# Side-chain changes in a minibinder for phage major tail protein 2

The target is phage major tail protein 2 from Sphingomonas.

Target sequence: MATERGADWRIEVKGTGDDYDPIGGEISFDWSRSSNEIDESTKDDGQYGSTSFGQQKITFRVNGNVKLPDPGLSAIASVSKASPPETIIRVTKGAIVKYEGPVAVGNFSSTHPKDGPVTYTFDMANKGAPTVDNFAAAA

Starting binder: SNEEKEREKLIEKEFKALYEDYKEWRKRRGLDPKKLSEEGKKSQKQHDEGFIEFLSMAVEAAKSRGFSEEKVEKLKEKIIKAIQ

This is the structural model for those sequences.
């Protein structure tokens, strides 16, 4: 039985068809799920309002070191300049697909420290419903 | 020196791989120059601009590894000419 490795995350960028280009090297990322708030307060709530939540947003902030060659990172940089800046991505941990779907790519940038490797960051946000969302337990 | 020549071959190989990988990705994205409409040509140009920005990052990464600025800038220029 194979065990899952702790930090074996991958992000892959889809071209046309079934081909994906992985971002190389070790990546780090944060993801969040947020919902827009819907104010359901009535005049009887006083200073304490009532809130519900509507449509969900899924965002990722990705970082890593620039390591050559890197076809997935190259694809992200390319997409970040396009109009619209959209592609399909897949996020995996080991053999498990955690997320798959269309995203918008933004805020692509790099840092160039005097002592250390060149690093990059970028954001992604869902463009509509993902085809796979294993971060959420909903059936 | 032999060590210096081997390092130069290494960085040339890495930049060649960048170019070949981008060309293949661009083709898979449907941005093959032989098949583009006017909107496709605009999209290709935008994608190329993003790749060129990545090449600038790659040059800086190579410089931080101690490769000659003159050498790596020439590799970048060669690639930019080739993708146009």
């Amino acid at each position: 039985m194979a065990t899952e490795r702790g930090a074996d995350w991958r992000i892959e960028v889809k071209g046309t068809g079934d081909d994906y280009d992985p971002i190389g090297g070790e990546i780090s990322f944060d993801w969040s799920r947020s919902s827009n708030e819907i104010d359901e307060s009535t005049k009887d709530d006083g200073q304490y309002g009532s809130t519900s939540f509507g449509q969900q947003k899924i965002t990722f902030r990705v970082n890593g070191n620039v390591k050559l060659p890197d076809p997935g990172l190259s694809a992200i940089a390319s997409v970040s300049k396009a109009s619209p800046p959209e592609t399909i991505i897949r996020v995996t941990k080991g053999a498990i697909v955690k997320y798959e779907g269309p995203v918008a790519v933004g805020n692509f940038s790099s840092t160039h420290p005097k002592d250390g490797p060149v690093t990059y960051t970028f954001d992604m946000a869902n463009k509509g419903a993902p085809t796979v969302d294993n971060f959420a337990a909903a059936a | 020196s032999n060590e210096e020549k081997e390092r130069e071959k290494l960085i040339e190989k890495e930049f060649k791989a960048l170019y070949e990988d981008y060309k293949e990705w661009r083709k898979r994205r449907g941005l093959d120059p032989k098949k583009l409409s006017e909107e496709g040509k605009k999209s290709q140009k935008q994608h190329d601009e993003g790749f060129i920005e990545f090449l600038s990052m790659a040059v800086e990464a190579a410089k931080s590894r101690g490769f000659s600025e003159e050498k790596v800038e020439k590799l970048k220029e060669k690639i930019i000419k080739a993708i146009q």

All structures and outcomes here are computed, so each verdict reflects a modelled interface rather than an experiment.

1. With R29N/Q46E in place, the binder is predicted to outperform the starting design. In helix 1, N29 trades the arginine's hydrogen bonds to target E86 and T87 for one to the backbone of target T16. In helix 2, E46 keeps the glutamine's contacts with target A82 and the S83 backbone. Binder R28 loses its backbone-to-backbone bond with T16, and binder F15 eases away from target L68. Neither change can be credited alone, and both pass into the new parent, the design on which further changes are made.

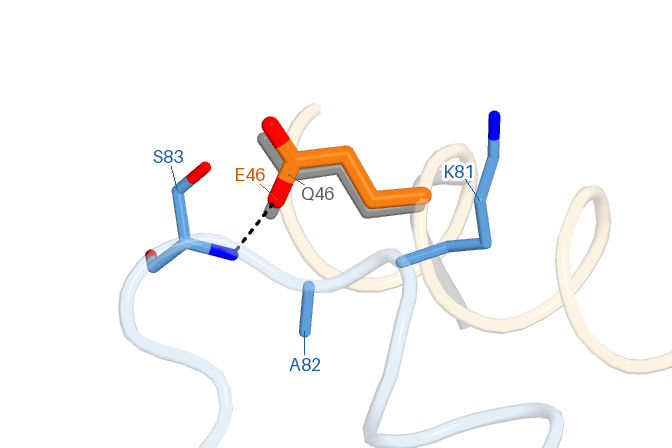
Q46E beside target K81, A82 and S83, with the old side chain gray, the new one orange and target residues blue. Here and below, any dashes link polar atoms that lie close in one sampled model; the description keeps to bonds found in a majority of the models.

2. Provided E14Q is present, the binder's predicted hold on the target loosens sharply. The parent's E14, in helix 1, rests against target L68, whereas the variant cannot be placed reliably. Glutamine is nearly the same size, so charge may matter, although the contacts show no salt bridge to explain this.

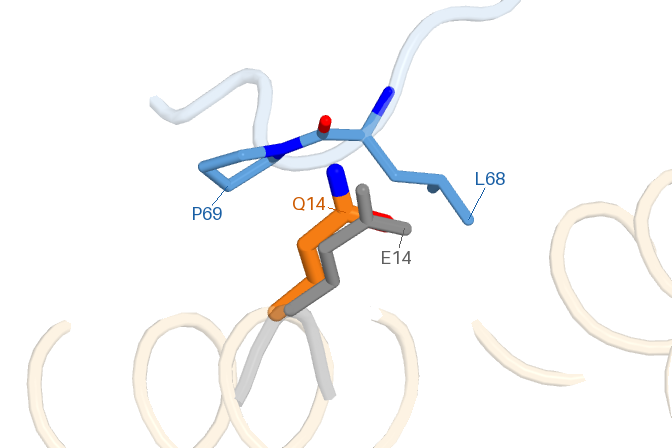
E14Q overlaid on the parent's pose, near target L68 and P69.

3. Modelling F15L suggests much poorer binding, with no dependable arrangement of the complex. F15 only grazes target L68, so its ring may serve mainly to brace the binder's own helices.

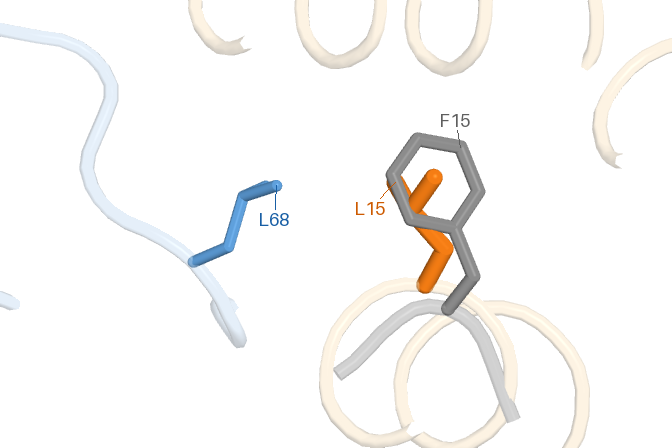
F15L beside target L68.

4. With L18R/A58L in place, the binder is predicted to fall far below the parent, and its position becomes uncertain. L18 in helix 1 and A58 in helix 2 both meet target L68, and L18 also covers P69. A charge on this nonpolar loop, crowding from the larger leucine, or both could be responsible.

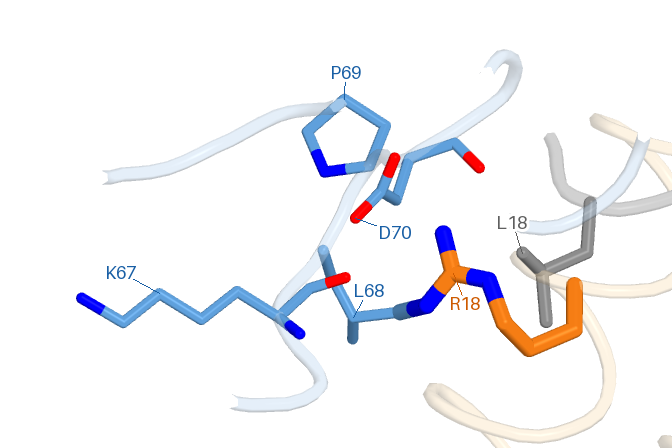
L18R beside target K67, L68, P69 and D70.

5. Given H47L, the binder's hold is expected to weaken greatly, and no reliable pose emerges. H47, in helix 2, lies against target S78 and A82 and makes a backbone-mediated hydrogen bond with S78. Leucine may fit this partly polar site less well than a flat, polar ring.

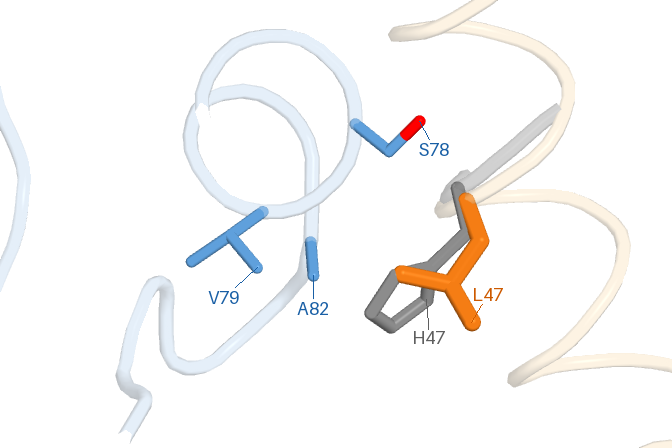
H47L beside target S78, V79 and A82.

6. Modelling H47P/E53I suggests far poorer binding and leaves the docking unresolved. Proline removes the histidine from target S78 and A82 and may distort helix 2, while isoleucine cannot form E53's salt bridge with target K81. Since replacing H47 is already costly by itself, the bridge's importance remains open.

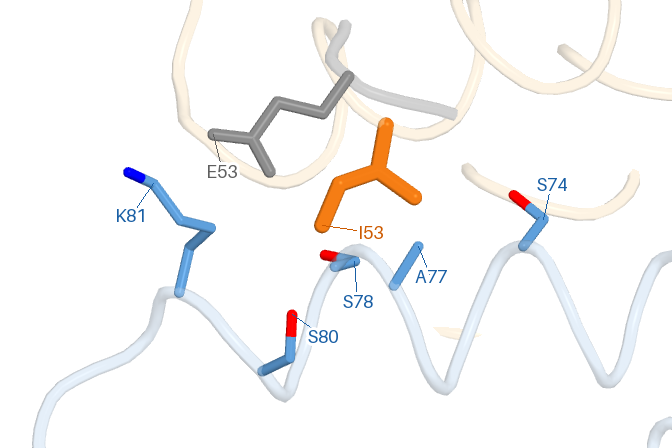
E53I overlaid on the parent's pose, near target S74, A77, S78, S80 and K81.

7. With L18I in place, the binder is predicted to outperform the parent. Isoleucine keeps the contacts with target L68 and P69, while binder F54 loses contact with target A77. The contacts do not explain the gain, though a side chain branched closer to the backbone may sit more snugly on this loop. L18I joins the parent.

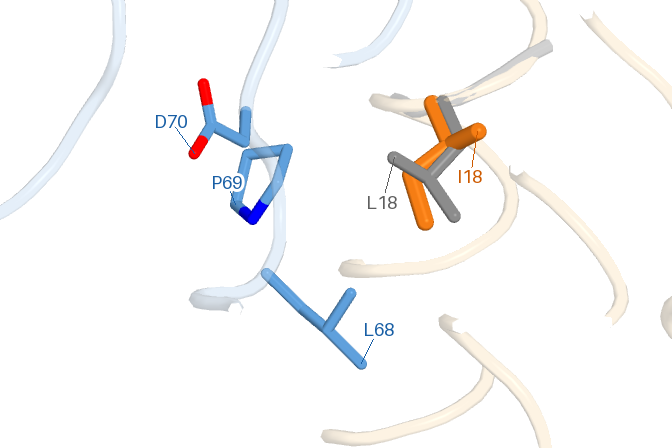
L18I beside target L68, P69 and D70.

8. Provided E14K/F54S is present, the predicted hold loosens sharply, and the binder finds no convincing placement. Lysine reverses a charge beside target L68, and serine removes the helix 2 ring that covers target L73 and S74. Either could account for the loss.

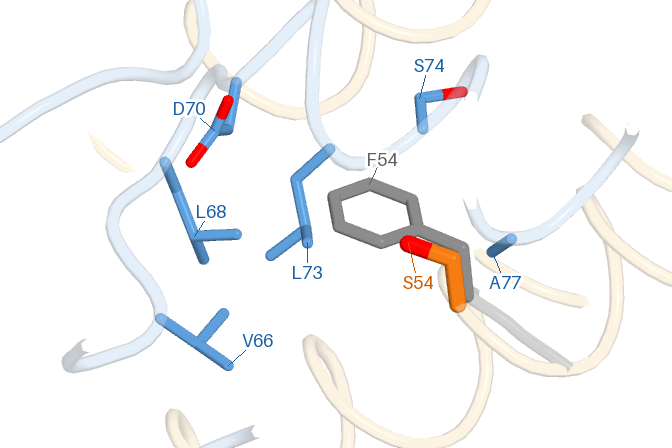
F54S overlaid on the parent's pose, near target L68, D70, L73, S74 and A77.

9. Modelling Y22E suggests much poorer binding. Y22, in helix 1, only brushes target S74 and S78. Glutamate gains a hydrogen bond to S74, and binder E46 and M57 gain contacts with target S83 and V66, respectively. However, binder H47 loses its S78 hydrogen bond and its A82 contact, and binder E53 no longer packs against target K81. The tyrosine may therefore support neighbouring contacts that outweigh the new ones.

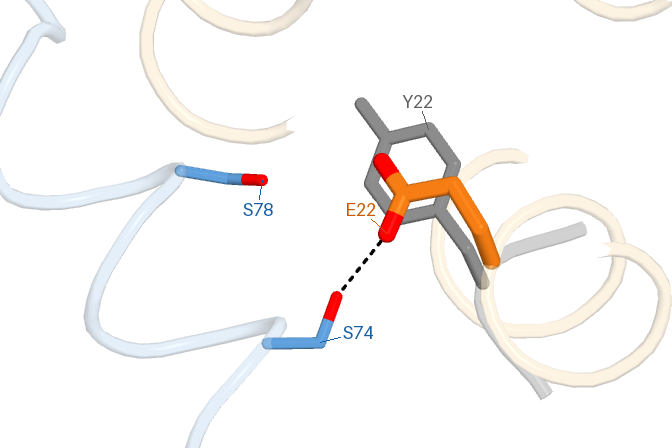
Y22E beside target S74 and S78.

10. With M57G in place, the binder is predicted to do far worse than the parent, with no trustworthy pose. M57 reaches from helix 2 to target F108 and S110. Glycine probably leaves that surface uncovered and may also destabilize the helix.

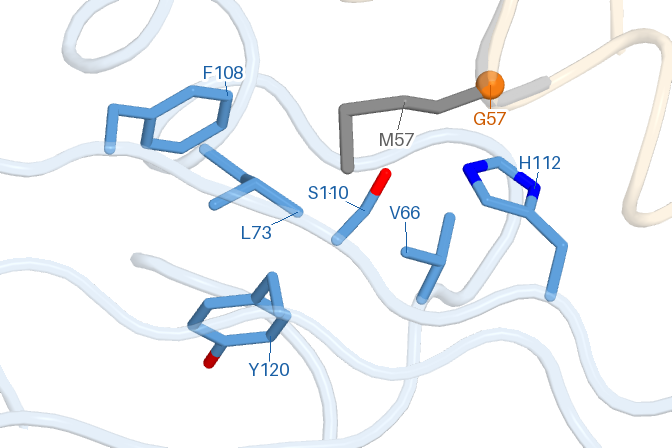
M57G overlaid on the parent's pose, near target V66, L73, F108, S110 and H112.

11. Given W25L, the binder's hold is expected to loosen. From helix 1, tryptophan spans A75, S78 and V79 on the target's helix, whereas leucine reaches only A75. This patch appears to need a broad side chain as well as a nonpolar one.

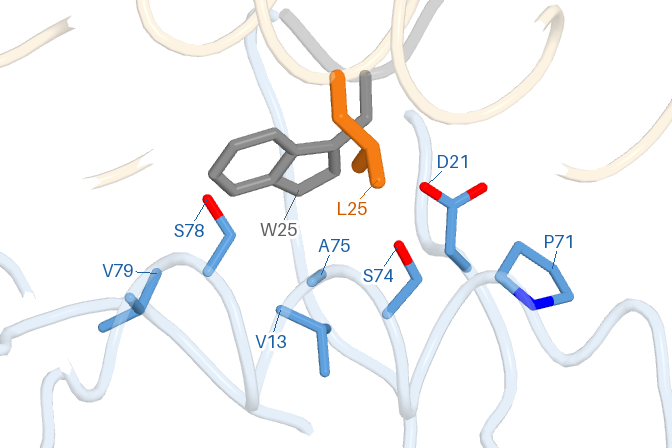
W25L beside target P71, S74, A75, S78 and V79.

12. Modelling F54H suggests poorer binding. Histidine still meets target L73 and S74, and binder M57 gains contact with target V66. With those contacts preserved, the likely cost is a smaller, more polar ring against the hydrophobic L73.

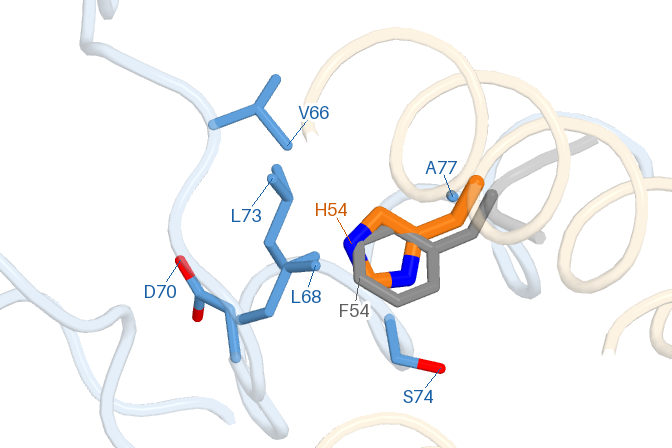
F54H beside target L68, D70, L73, S74 and A77.

13. With E60L in place, the binder is predicted to roughly match the parent. Either side chain lies against target H112 from helix 2, suggesting that this contact does not depend on charge. The parent keeps E60.

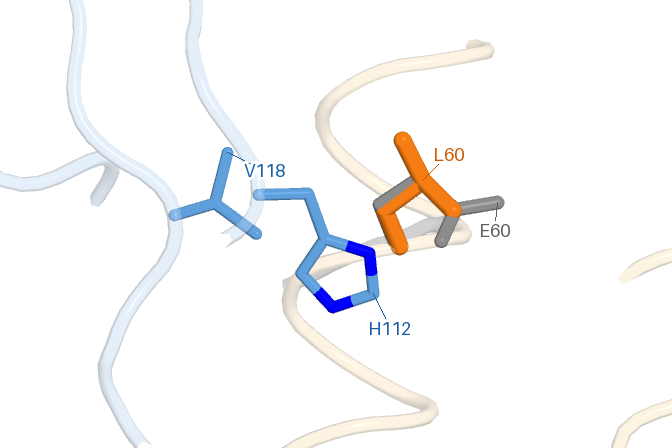
E60L beside target H112 and V118.

14. Provided E46G is present, the predicted hold stays about the same. Glutamate packs against target A82 and S83 and bonds to the S83 backbone, while glycine merely skims S78, K81 and A82. The side chain thus seems dispensable, although the parent retains it.

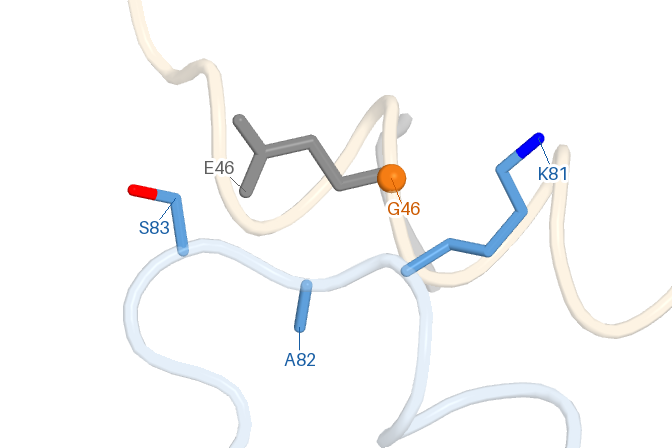
E46G beside target K81, A82 and S83.

15. Modelling F54W suggests essentially unchanged binding. Tryptophan keeps the contacts with target L73 and S74 and extends to L68, D70 and A77. The site evidently has room, but phenylalanine may already supply the nonpolar cover that matters. F54 stays.

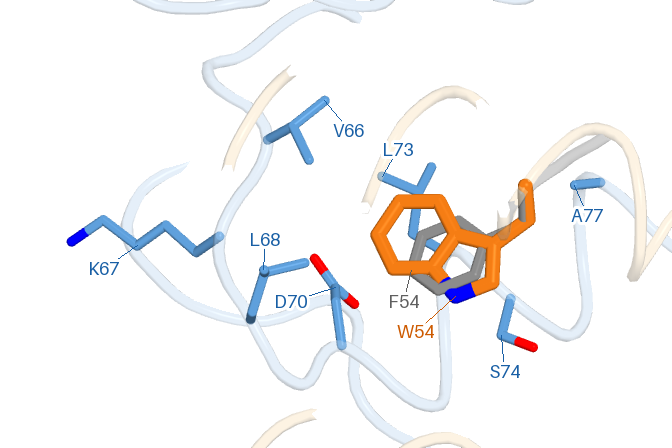
F54W beside target L68, D70, L73, S74 and A77.

16. With D21N in place, the binder is predicted to outperform the parent. Both residues rest on target P71 from helix 1, so the contacts alone offer no explanation. A neutral amide may be easier to hold against proline, and near the acidic target D70, than a carboxylate. D21N is carried forward.

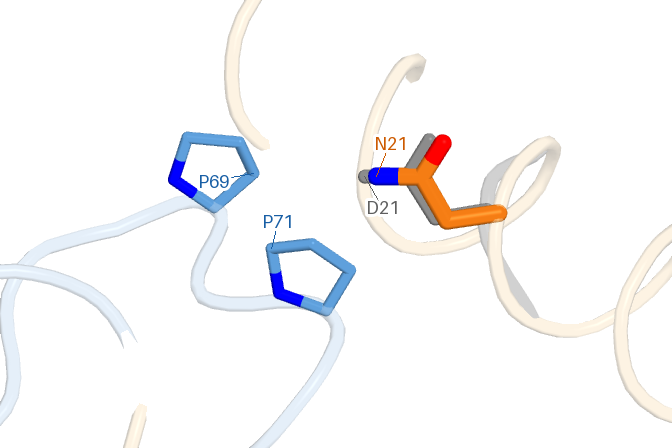
D21N beside target P69 and P71.

17. Given F15V, the binder's predicted hold loosens greatly. Valine has no consistent contact with the target, where phenylalanine grazed L68. Binder A58 and A61 lose their contacts with target L68 and V66, respectively, although binder M57 gains one with V66. Together with F15L, this suggests that the ring helps position helix 2.

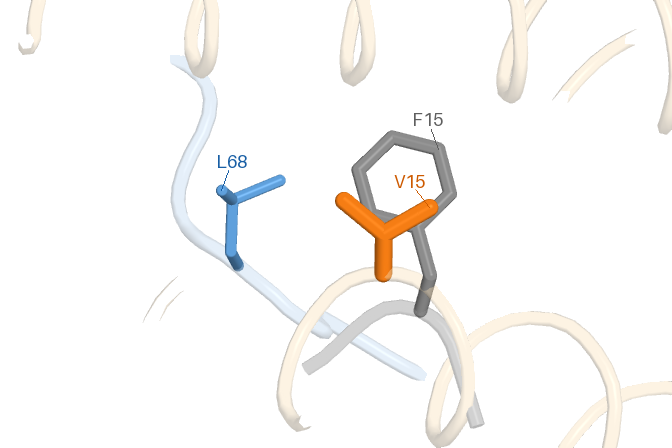
F15V beside target L68.

18. Modelling E14W/A58V suggests poorer binding. Both larger residues still meet target L68. Elsewhere, binder H47 gains contact with target V79, while binder M57 reaches target V66 and binder R65 bonds to its backbone. These additions do not explain the decline, which might reflect crowding around L68 or the lost charge at position 14. Neither change is kept.

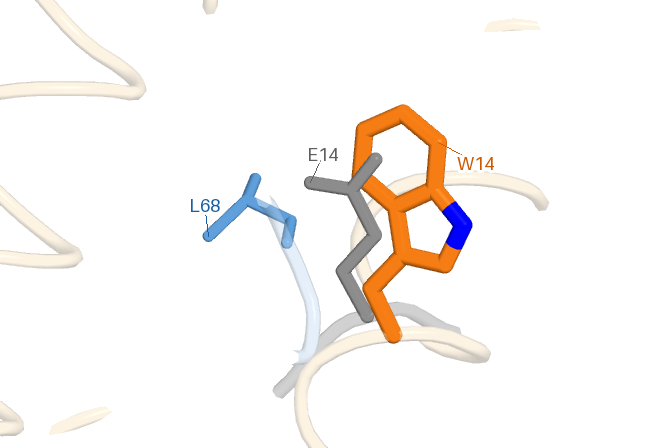
E14W beside target L68.

The best design overall is design 16, which carries L18I/D21N/R29N/Q46E. It is predicted to bind far better than the starting design, and its interface is modelled with confidence.

Final binder: SNEEKEREKLIEKEFKAIYENYKEWRKRNGLDPKKLSEEGKKSQKEHDEGFIEFLSMAVEAAKSRGFSEEKVEKLKEKIIKAIQ

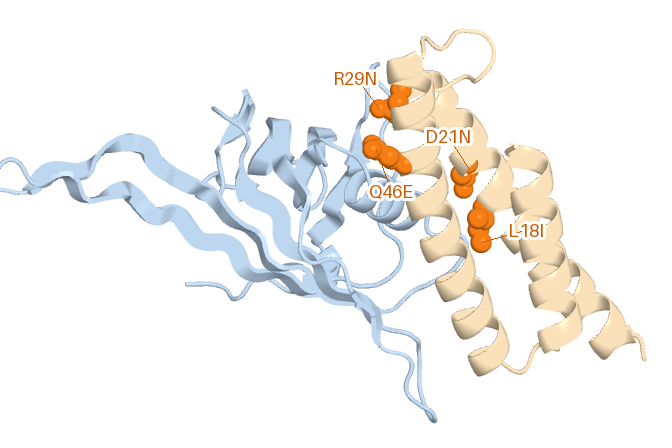
The whole final complex, with the target pale blue, the binder pale orange and side chains that differ from the start as orange spheres.

The predictions favor a binder that covers the target's L68–P71 region and adjoining helix with well-fitted, largely nonpolar side chains. In helix 1, they favor glutamate at 14 beside target L68, isoleucine at 18 on P69, neutral asparagine at 21 on P71, and a broad tryptophan at 25 across A75, S78 and V79. The aromatic F15 and Y22 are worth keeping despite their slight direct contact, probably as supports for other residues.

In helix 2, the predictions favor histidine at 47 against target S78 and A82, phenylalanine or tryptophan at 54 over L73 and S74, and methionine at 57 against F108 and S110. A58 and the salt bridge from E53 to target K81 persist in the best design, but neither is tested alone, and N29 is favored only as part of a pair. Positions 46 and 60 appear tolerant. The changes to avoid are shrinking the large side chains at 15, 22, 25 and 57, making 54 polar, replacing E14 or H47 and, less certainly, adding bulk around target L68.